# Fitting a minibinder to a Demequina Fis family transcriptional regulator

A surface that mixes arginines with exposed hydrophobic side chains poses a double chemical problem: a partner must cover the nonpolar groups while leaving the charges paired or in water. The target here, a Fis family transcriptional regulator from Demequina, presents such a surface to a helical minibinder of 65 residues. All structures and binding effects below are model predictions, and experiments might show otherwise.

Target sequence: MRWERLFDDLEARLAAEQRAELAAEVAERVVAERSAVAMSARLAAHRGGELVLVLEGGLRIRGTLRSVAADGVLLDMDGGEALIPEHAIVVAESLARRVAARGVVESRLRLTSMLRSLAEQRARVVVETGAGTAAGALVGVGADHVDLEGDGPVRTVALAAVRILRAAPERPF

Starting binder: DETLKELREFGKAITKEIPDPEIAFKLWLNQIEDNAVQNPDPEKQKEIRAFKKKVKKKVKKIMAK

Structure prediction before any mutation:
């Protein structure tokens, strides 16, 4: 329920933001204005659409863009949800030139805040880095790292090294 | 300063944008805690956590209705 409920609630609010989308469409008329546009504004206009991202190390992923947070994105992928830090994104394929505003919540919500919600639930996650994959229950979130508890000792993963973090809905026993 | 002002603005926005008050308040409290964790100054961390305690107390009263 963690990501799905949060995302569903934010989508209900996105209908109110469609009015701001008209303003973004008007901005398409000036090339100089386009050159000043941040990628996050173009990603925001792509919400609900399918997107292909190429990540550091060449990993190519496909999913539905659900949300654009302050420092990353939330994708709905086949079989689960994925958090992708902005620093890990190398290419966004077929990104439209249209822009959209983000509300206060989406523009200020950090990945670490979302991860704290997962940690409260001890959600199982799979984290991919350049040094390999780590899996386990998310048991801690610090300023720049996460702690995963699997079968062995707790592993601490630097968020700067994370390319993609996958989480599936956790089910009660 | 700007941190507490931004956290109040976030709380206002999230309670308006998220219909489920339990989810909205949980996210606000987690954002406040994350701002404390991100701040390297121990006195600022203490100030932010004091604000978190005030928000948590107010949330408890609201949800008890």

At the start, the binder's first helix lies against target Val104, Val105, Arg108 and Leu109, while its second reaches target Arg110, Arg116 and Ala143. Each trial makes two swaps in the current lead, the best binder so far.

## Trial 1: E6K and E17D

Both swaps lie in helix 1. Binder Glu6 makes a backbone hydrogen bond to target Arg108, and binder Glu17 makes one to target Arg13 while touching target Val105 and approaching the target's own Glu17. The variant is predicted to be a far worse binder than the current lead and is discarded. No reliable pose emerges. Lysine may be repelled by the arginine, or aspartate may be too short.

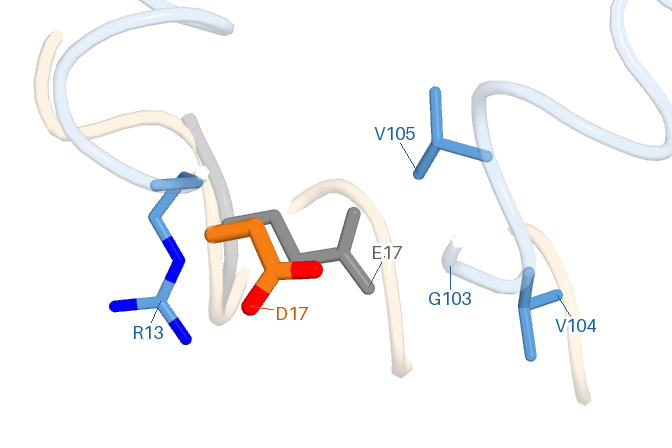
E17D overlaid on the lead's pose, with the old side chain gray, the new one orange, and target Arg13, Gly103, Val104 and Val105 blue. Here and below, any dashes link polar atoms that lie close in one sampled model; a bond that most other predictions lack is treated as absent in the text.

## Trial 2: E6D and I23Y

E6D shortens the acid beside target Arg108, and I23Y replaces a helix 2 isoleucine that grazes target Leu6. Predicted affinity after these swaps is essentially unchanged, so the lead stands. The pose shifts, with binder Asp6 keeping the backbone bond and binder Tyr23 resting against target Phe173 and hydrogen-bonding to its backbone. These added contacts bring no evident net benefit.

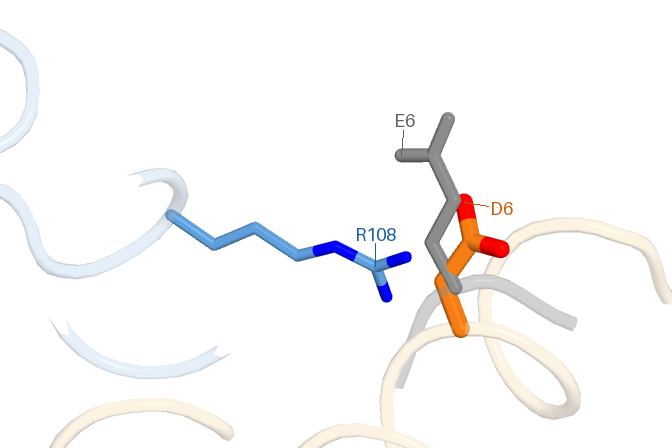
E6D beside target Arg108.

## Trial 3: I14F and Q31N

Binder Ile14, in helix 1, touches target Val105. Binder Gln31, in helix 2, hydrogen-bonds to the target's Ser113 and Arg108 backbone. For this pair, computed binding is higher, and both swaps are carried forward.

Binder Phe14 spans target Val105 and Leu109, and binder Asn31 also meets that leucine. Binder Phe10 trades target Leu109 for Val104, while binder Glu17 gains contact with target Gly103 and a hydrogen bond to the target's Val104 backbone. Binder Glu6 and Glu9 lose their bonds to target Arg108. Better coverage of the hydrophobic patch plausibly outweighs the polar losses, though neither swap can be credited alone.

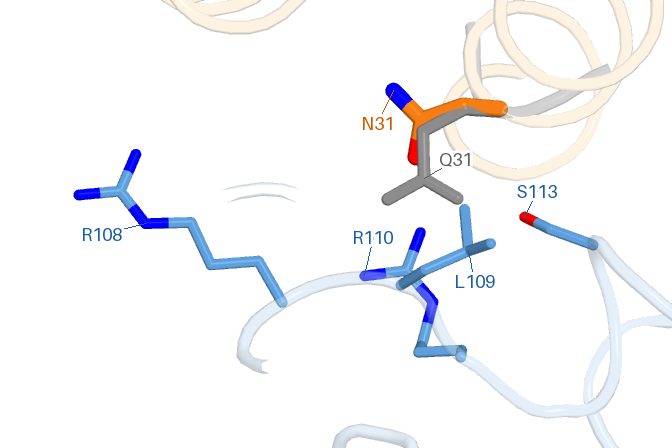
Q31N with target Arg108, Leu109, Arg110 and Ser113.

## Trial 4: E17F and I23L

Binder Glu17 now lies along target Gly103 to Val105, hydrogen-bonding to the backbone of both valines, and binder Ile23 touches target Phe173. The mutant is expected to bind far less avidly than the current lead and is dropped. It has no dependable pose. Phenylalanine cannot supply the glutamate's hydrogen bonds, which seems a likelier cause than the conservative leucine swap.

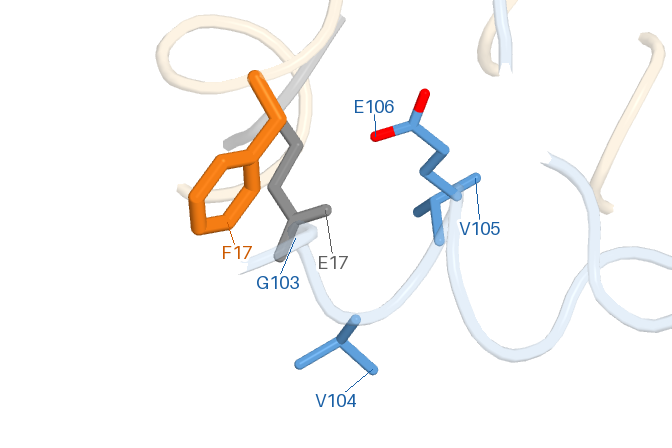
E17F overlaid on the lead's pose, with target Gly103, Val104, Val105 and Glu106.

## Trial 5: F10I and D34E

Binder Phe10, in helix 1, covers target Val104, Val105 and Arg108. Binder Asp34, in helix 2, forms salt bridges with target Arg110 and Arg116 and a hydrogen bond with target Thr112. Of the two designs, the better predicted binder is by far the current lead, which stays. The variant cannot be placed with confidence. Isoleucine may cover less surface than the ring, and the longer acid may overshoot its partners.

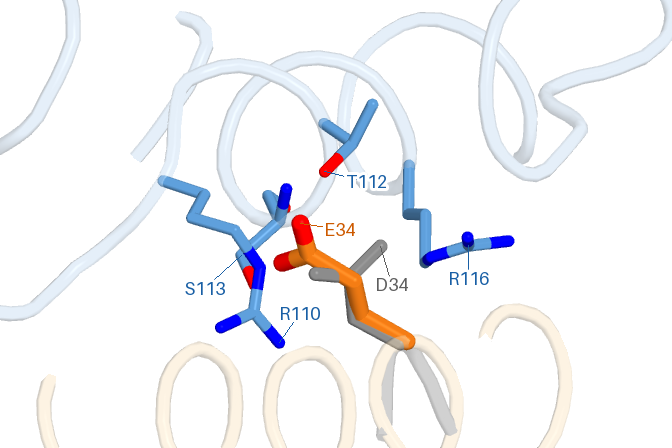
D34E overlaid on the lead's pose, with target Arg110, Thr112, Ser113 and Arg116.

## Trial 6: L4I and T15V

Binder Leu4 and Thr15 sit in helix 1 without lasting target contact. Swapping them yields a tighter binder in the model, and this becomes the lead. Neither new residue engages the target, but hydrogen bonds appear from binder Asn30, Asn35 and Gln38 to target Glu120, Arg110 and Thr112, respectively. Altered packing within the binder may seat helix 2 better.

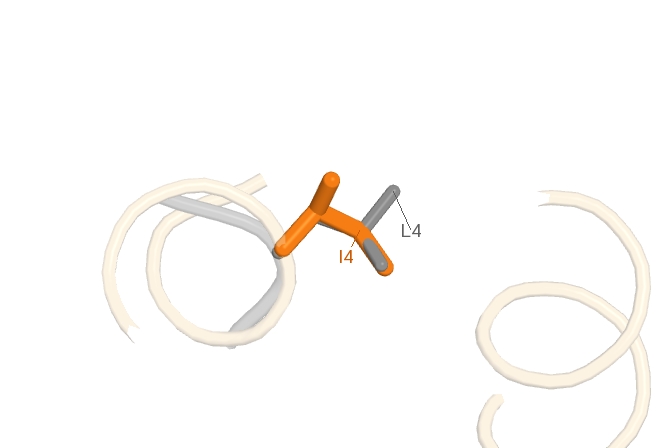
L4I, with no target residue near enough to draw.

## Trial 7: F14Y and E17Y

Binder Phe14 rests on target Val105 and Leu109, and binder Glu17 holds the target backbone at Val104 and Val105. The variant is modelled as a much poorer binder than the current lead and is set aside. Its pose is unresolved. A hydroxyl at position 14 may be costly to bury, and a ring at 17 again removes the carboxylate that suits backbone amides.

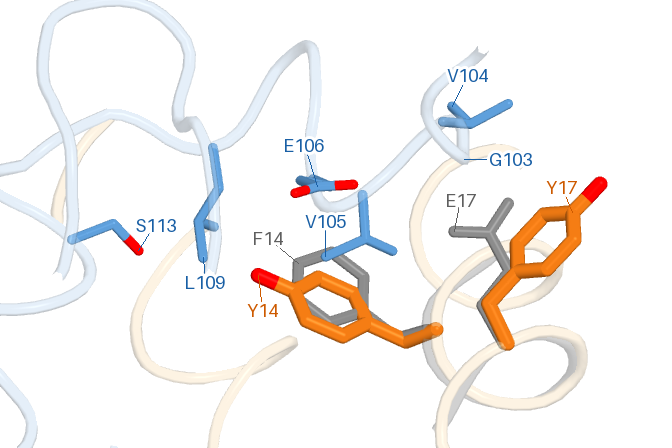
F14Y and E17Y overlaid on the lead's pose, with target Gly103 to Glu106, Leu109 and Ser113.

## Trial 8: F10L and N31Q

F10L removes the ring covering target Val104, Val105 and Arg108, while N31Q restores glutamine where asparagine touches target Leu109. Computed affinity is sharply reduced, and the lead is retained.

In a shifted pose, binder Gln31 regains its original hydrogen bonds, but binder Leu10 reaches only target Arg108. Binder Glu17 loses its packing against target Val104, and binder Asn30 its bonds to target Ser117 and Glu120. Together with trial 5, this suggests that position 10 prefers a ring, although neither trial isolates it.

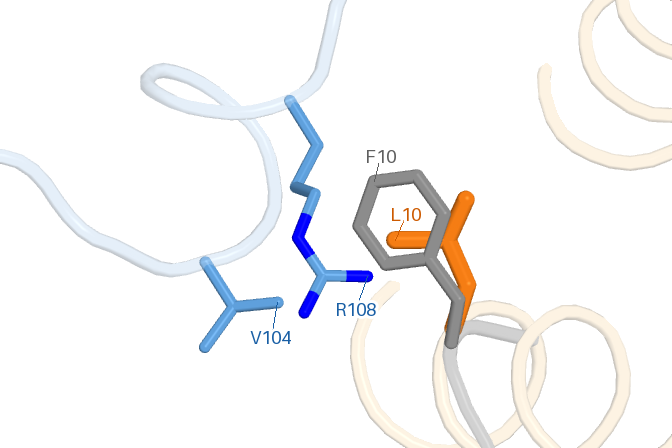
F10L with target Val104 and Arg108, the old binder overlaid on the new pose.

## Trial 9: A13G and N35R

Binder Ala13, in helix 1, touches target Val104, and binder Asn35, in helix 2, hydrogen-bonds to target Arg110. For these swaps, predicted binding is far lower, and neither is kept. No convincing complex forms. Glycine removes a methyl contact and may loosen the helix, while arginine probably brings like charges together.

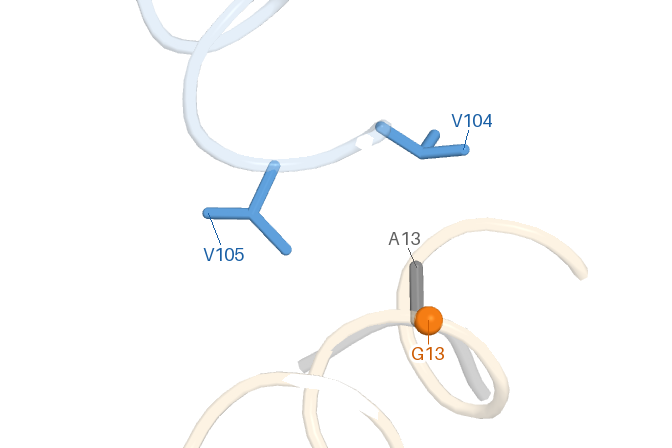
A13G overlaid on the lead's pose, with target Val104 and Val105.

## Trial 10: L27D and D34S

In helix 2, binder Leu27 leans on target Phe173, and binder Asp34 pairs with target Arg110 and Arg116. The mutant should, by prediction, bind much less avidly than the current lead, which remains. Its placement is uncertain. Both a charge against the aromatic ring and the loss of the salt bridges could contribute.

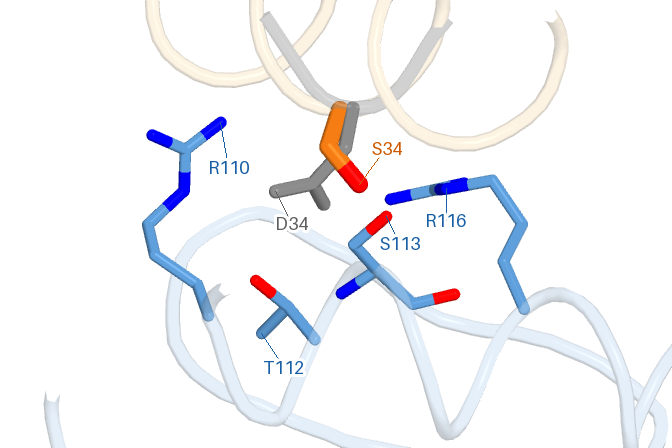
D34S overlaid on the lead's pose, with target Arg110, Thr112, Ser113 and Arg116.

## Trial 11: I23W and K56E

In the current lead, neither Ile23 nor the helix 3 residue Lys56 touches the target consistently. Between lead and variant, the better predicted binder is the variant, so both swaps are adopted.

Binder Trp23 lies against target Arg171 and Phe173, and binder Asp20, in the preceding loop, gains a salt bridge to that arginine. The broad indole plausibly reaches a surface that isoleucine cannot hold. Binder Glu56 makes no stable contact, but its charge might also help near an arginine-rich site.

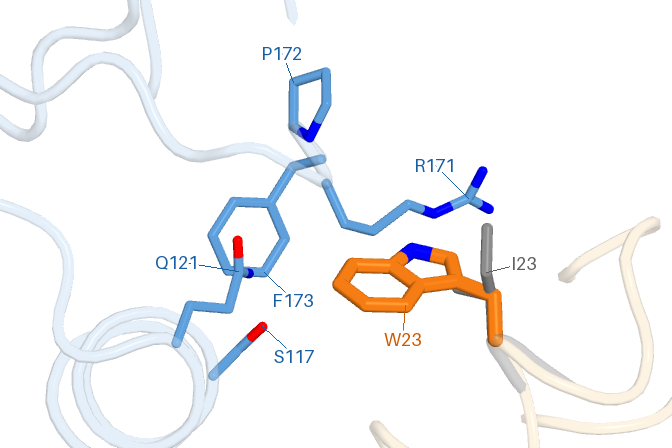
I23W with target Ser117, Gln121, Arg171, Pro172 and Phe173.

## Trial 12: E2M and P40K

Binder Glu2, in helix 1, and Pro40, in the loop after helix 2, have no persistent target partners. The swaps yield a far looser binder in the model and are rejected. The new residues also lack partners, and binder Gln38 loses its hydrogen bond to target Thr112. Proline may steady the end of helix 2.

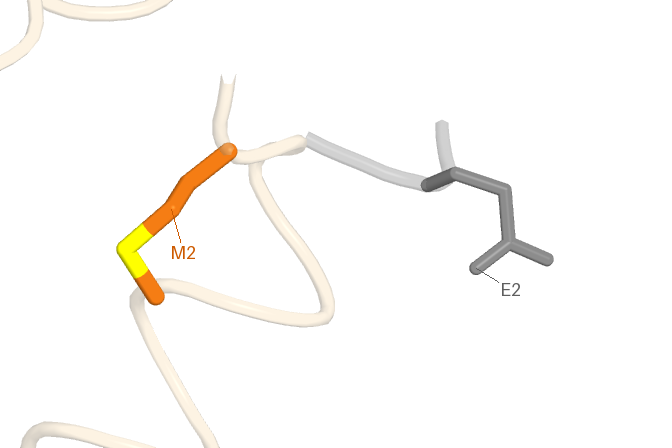
E2M, the old binder overlaid on the new pose, with no target residue in range.

## Trial 13: F25H and P40K

Binder Phe25, in helix 2, lacks regular target contact, as does binder Pro40. The variant is predicted to be a worse binder than the current lead and is not kept. Neither replacement engages the target. Binder Asp34 gains a hydrogen bond to target Ser113, while binder Leu27 leaves target Phe173, suggesting an indirect effect on how the helix sits.

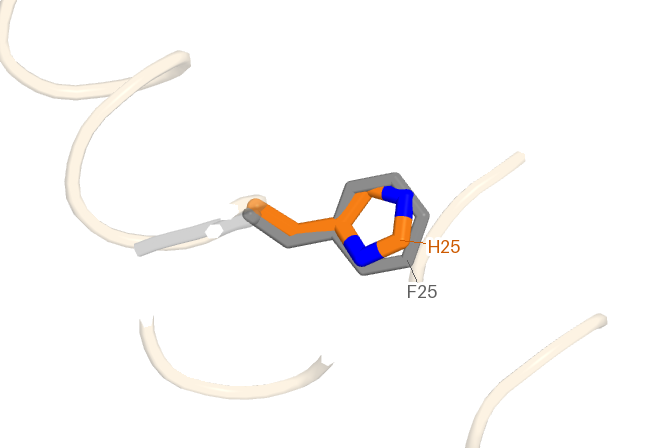
F25H, with no target residue close enough to show.

## Trial 14: P21L and F25H

Binder Pro21 and Phe25 both lie in helix 2 without sustained target contact. Modelled affinity after the swaps is about the same, and the lead stays. The new side chains also remain off the interface, which may explain their tolerance and points toward P40K as the liability in trial 13.

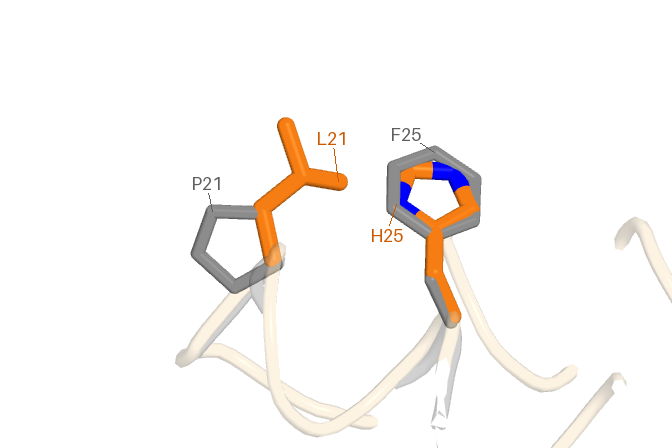
P21L and F25H, with no target residue within drawing range.

## Trial 15: P21L and P40K

These swaps replace two binder prolines, neither in steady contact with the target. For this pair, expected binding is far lower, leaving the lead in place. There is no trustworthy pose, so contacts cannot explain the loss. Because P21L is tolerated in trial 14, suspicion again falls on P40K, perhaps through loop flexibility or added positive charge.

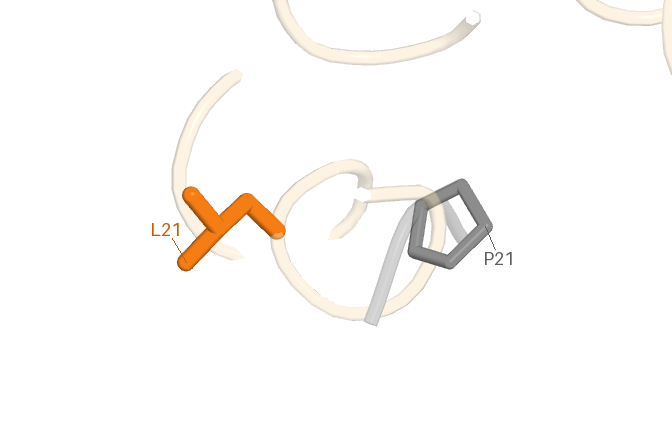
P21L overlaid on the lead's pose, with no target residue near enough to draw.

## Trial 16: L27D and Q38E

Binder Leu27 touches target Phe173, while binder Gln38, in helix 2, hydrogen-bonds to the target's Thr112 and Ala143 backbone. The mutant is predicted to bind far less avidly than the current lead and is discarded. It finds no well-defined pose. Aspartate again replaces a hydrophobic contact, and glutamate cannot donate hydrogen bonds as glutamine does, so either swap may be responsible.

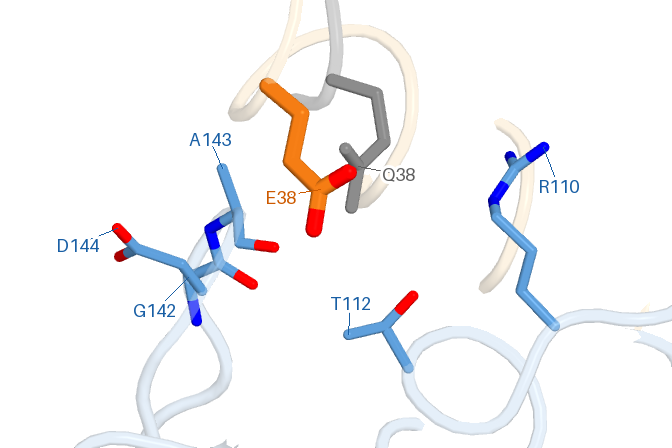
Q38E overlaid on the lead's pose, with target Arg110, Thr112, Gly142, Ala143 and Asp144.

## The final design and the target's preferences

The best design overall comes from trial 11 and carries L4I, I14F, T15V, I23W, Q31N and K56E. It is predicted to bind far better than the starting design, with a confidently modelled interface.

Final binder: DETIKELREFGKAFVKEIPDPEWAFKLWLNNIEDNAVQNPDPEKQKEIRAFKKKVEKKVKKIMAK

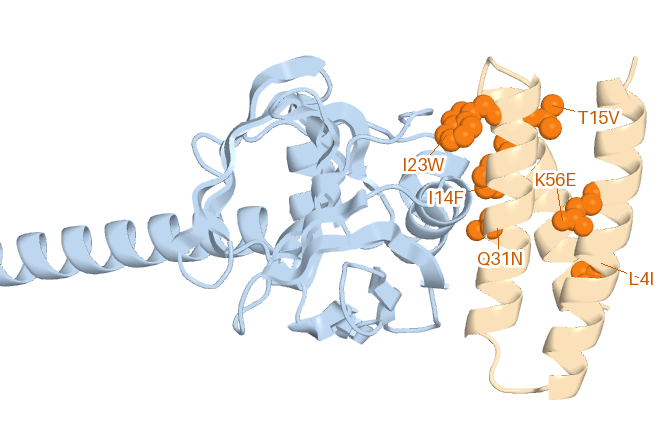
The final complex, with the target pale blue, the binder pale orange and the side chains that differ from the start as orange spheres.

On binder helix 1, the predictions favor phenylalanines at 10 and 14 and alanine at 13 over target Val104, Val105 and Leu109, with glutamate at 17 to bond to the adjoining backbone. Near target Arg171 and Phe173, they favor binder Asp20, a large aromatic at 23 and a hydrophobic residue at 27. Further along helix 2, the preferred binder sets Asn31 against target Leu109 and the short acid Asp34 between target Arg110 and Arg116, with neutral amides at 35 and 38 supplying hydrogen bonds. Away from the interface, it keeps Ile4, Val15, Pro40 and Glu56.

The predictions argue against aliphatic replacements at binder position 10, aromatics at 17, aspartate at 27, a longer or uncharged residue at 34, and lysine at 40. Because every swap is tested with a partner, each of these single-position preferences remains an inference.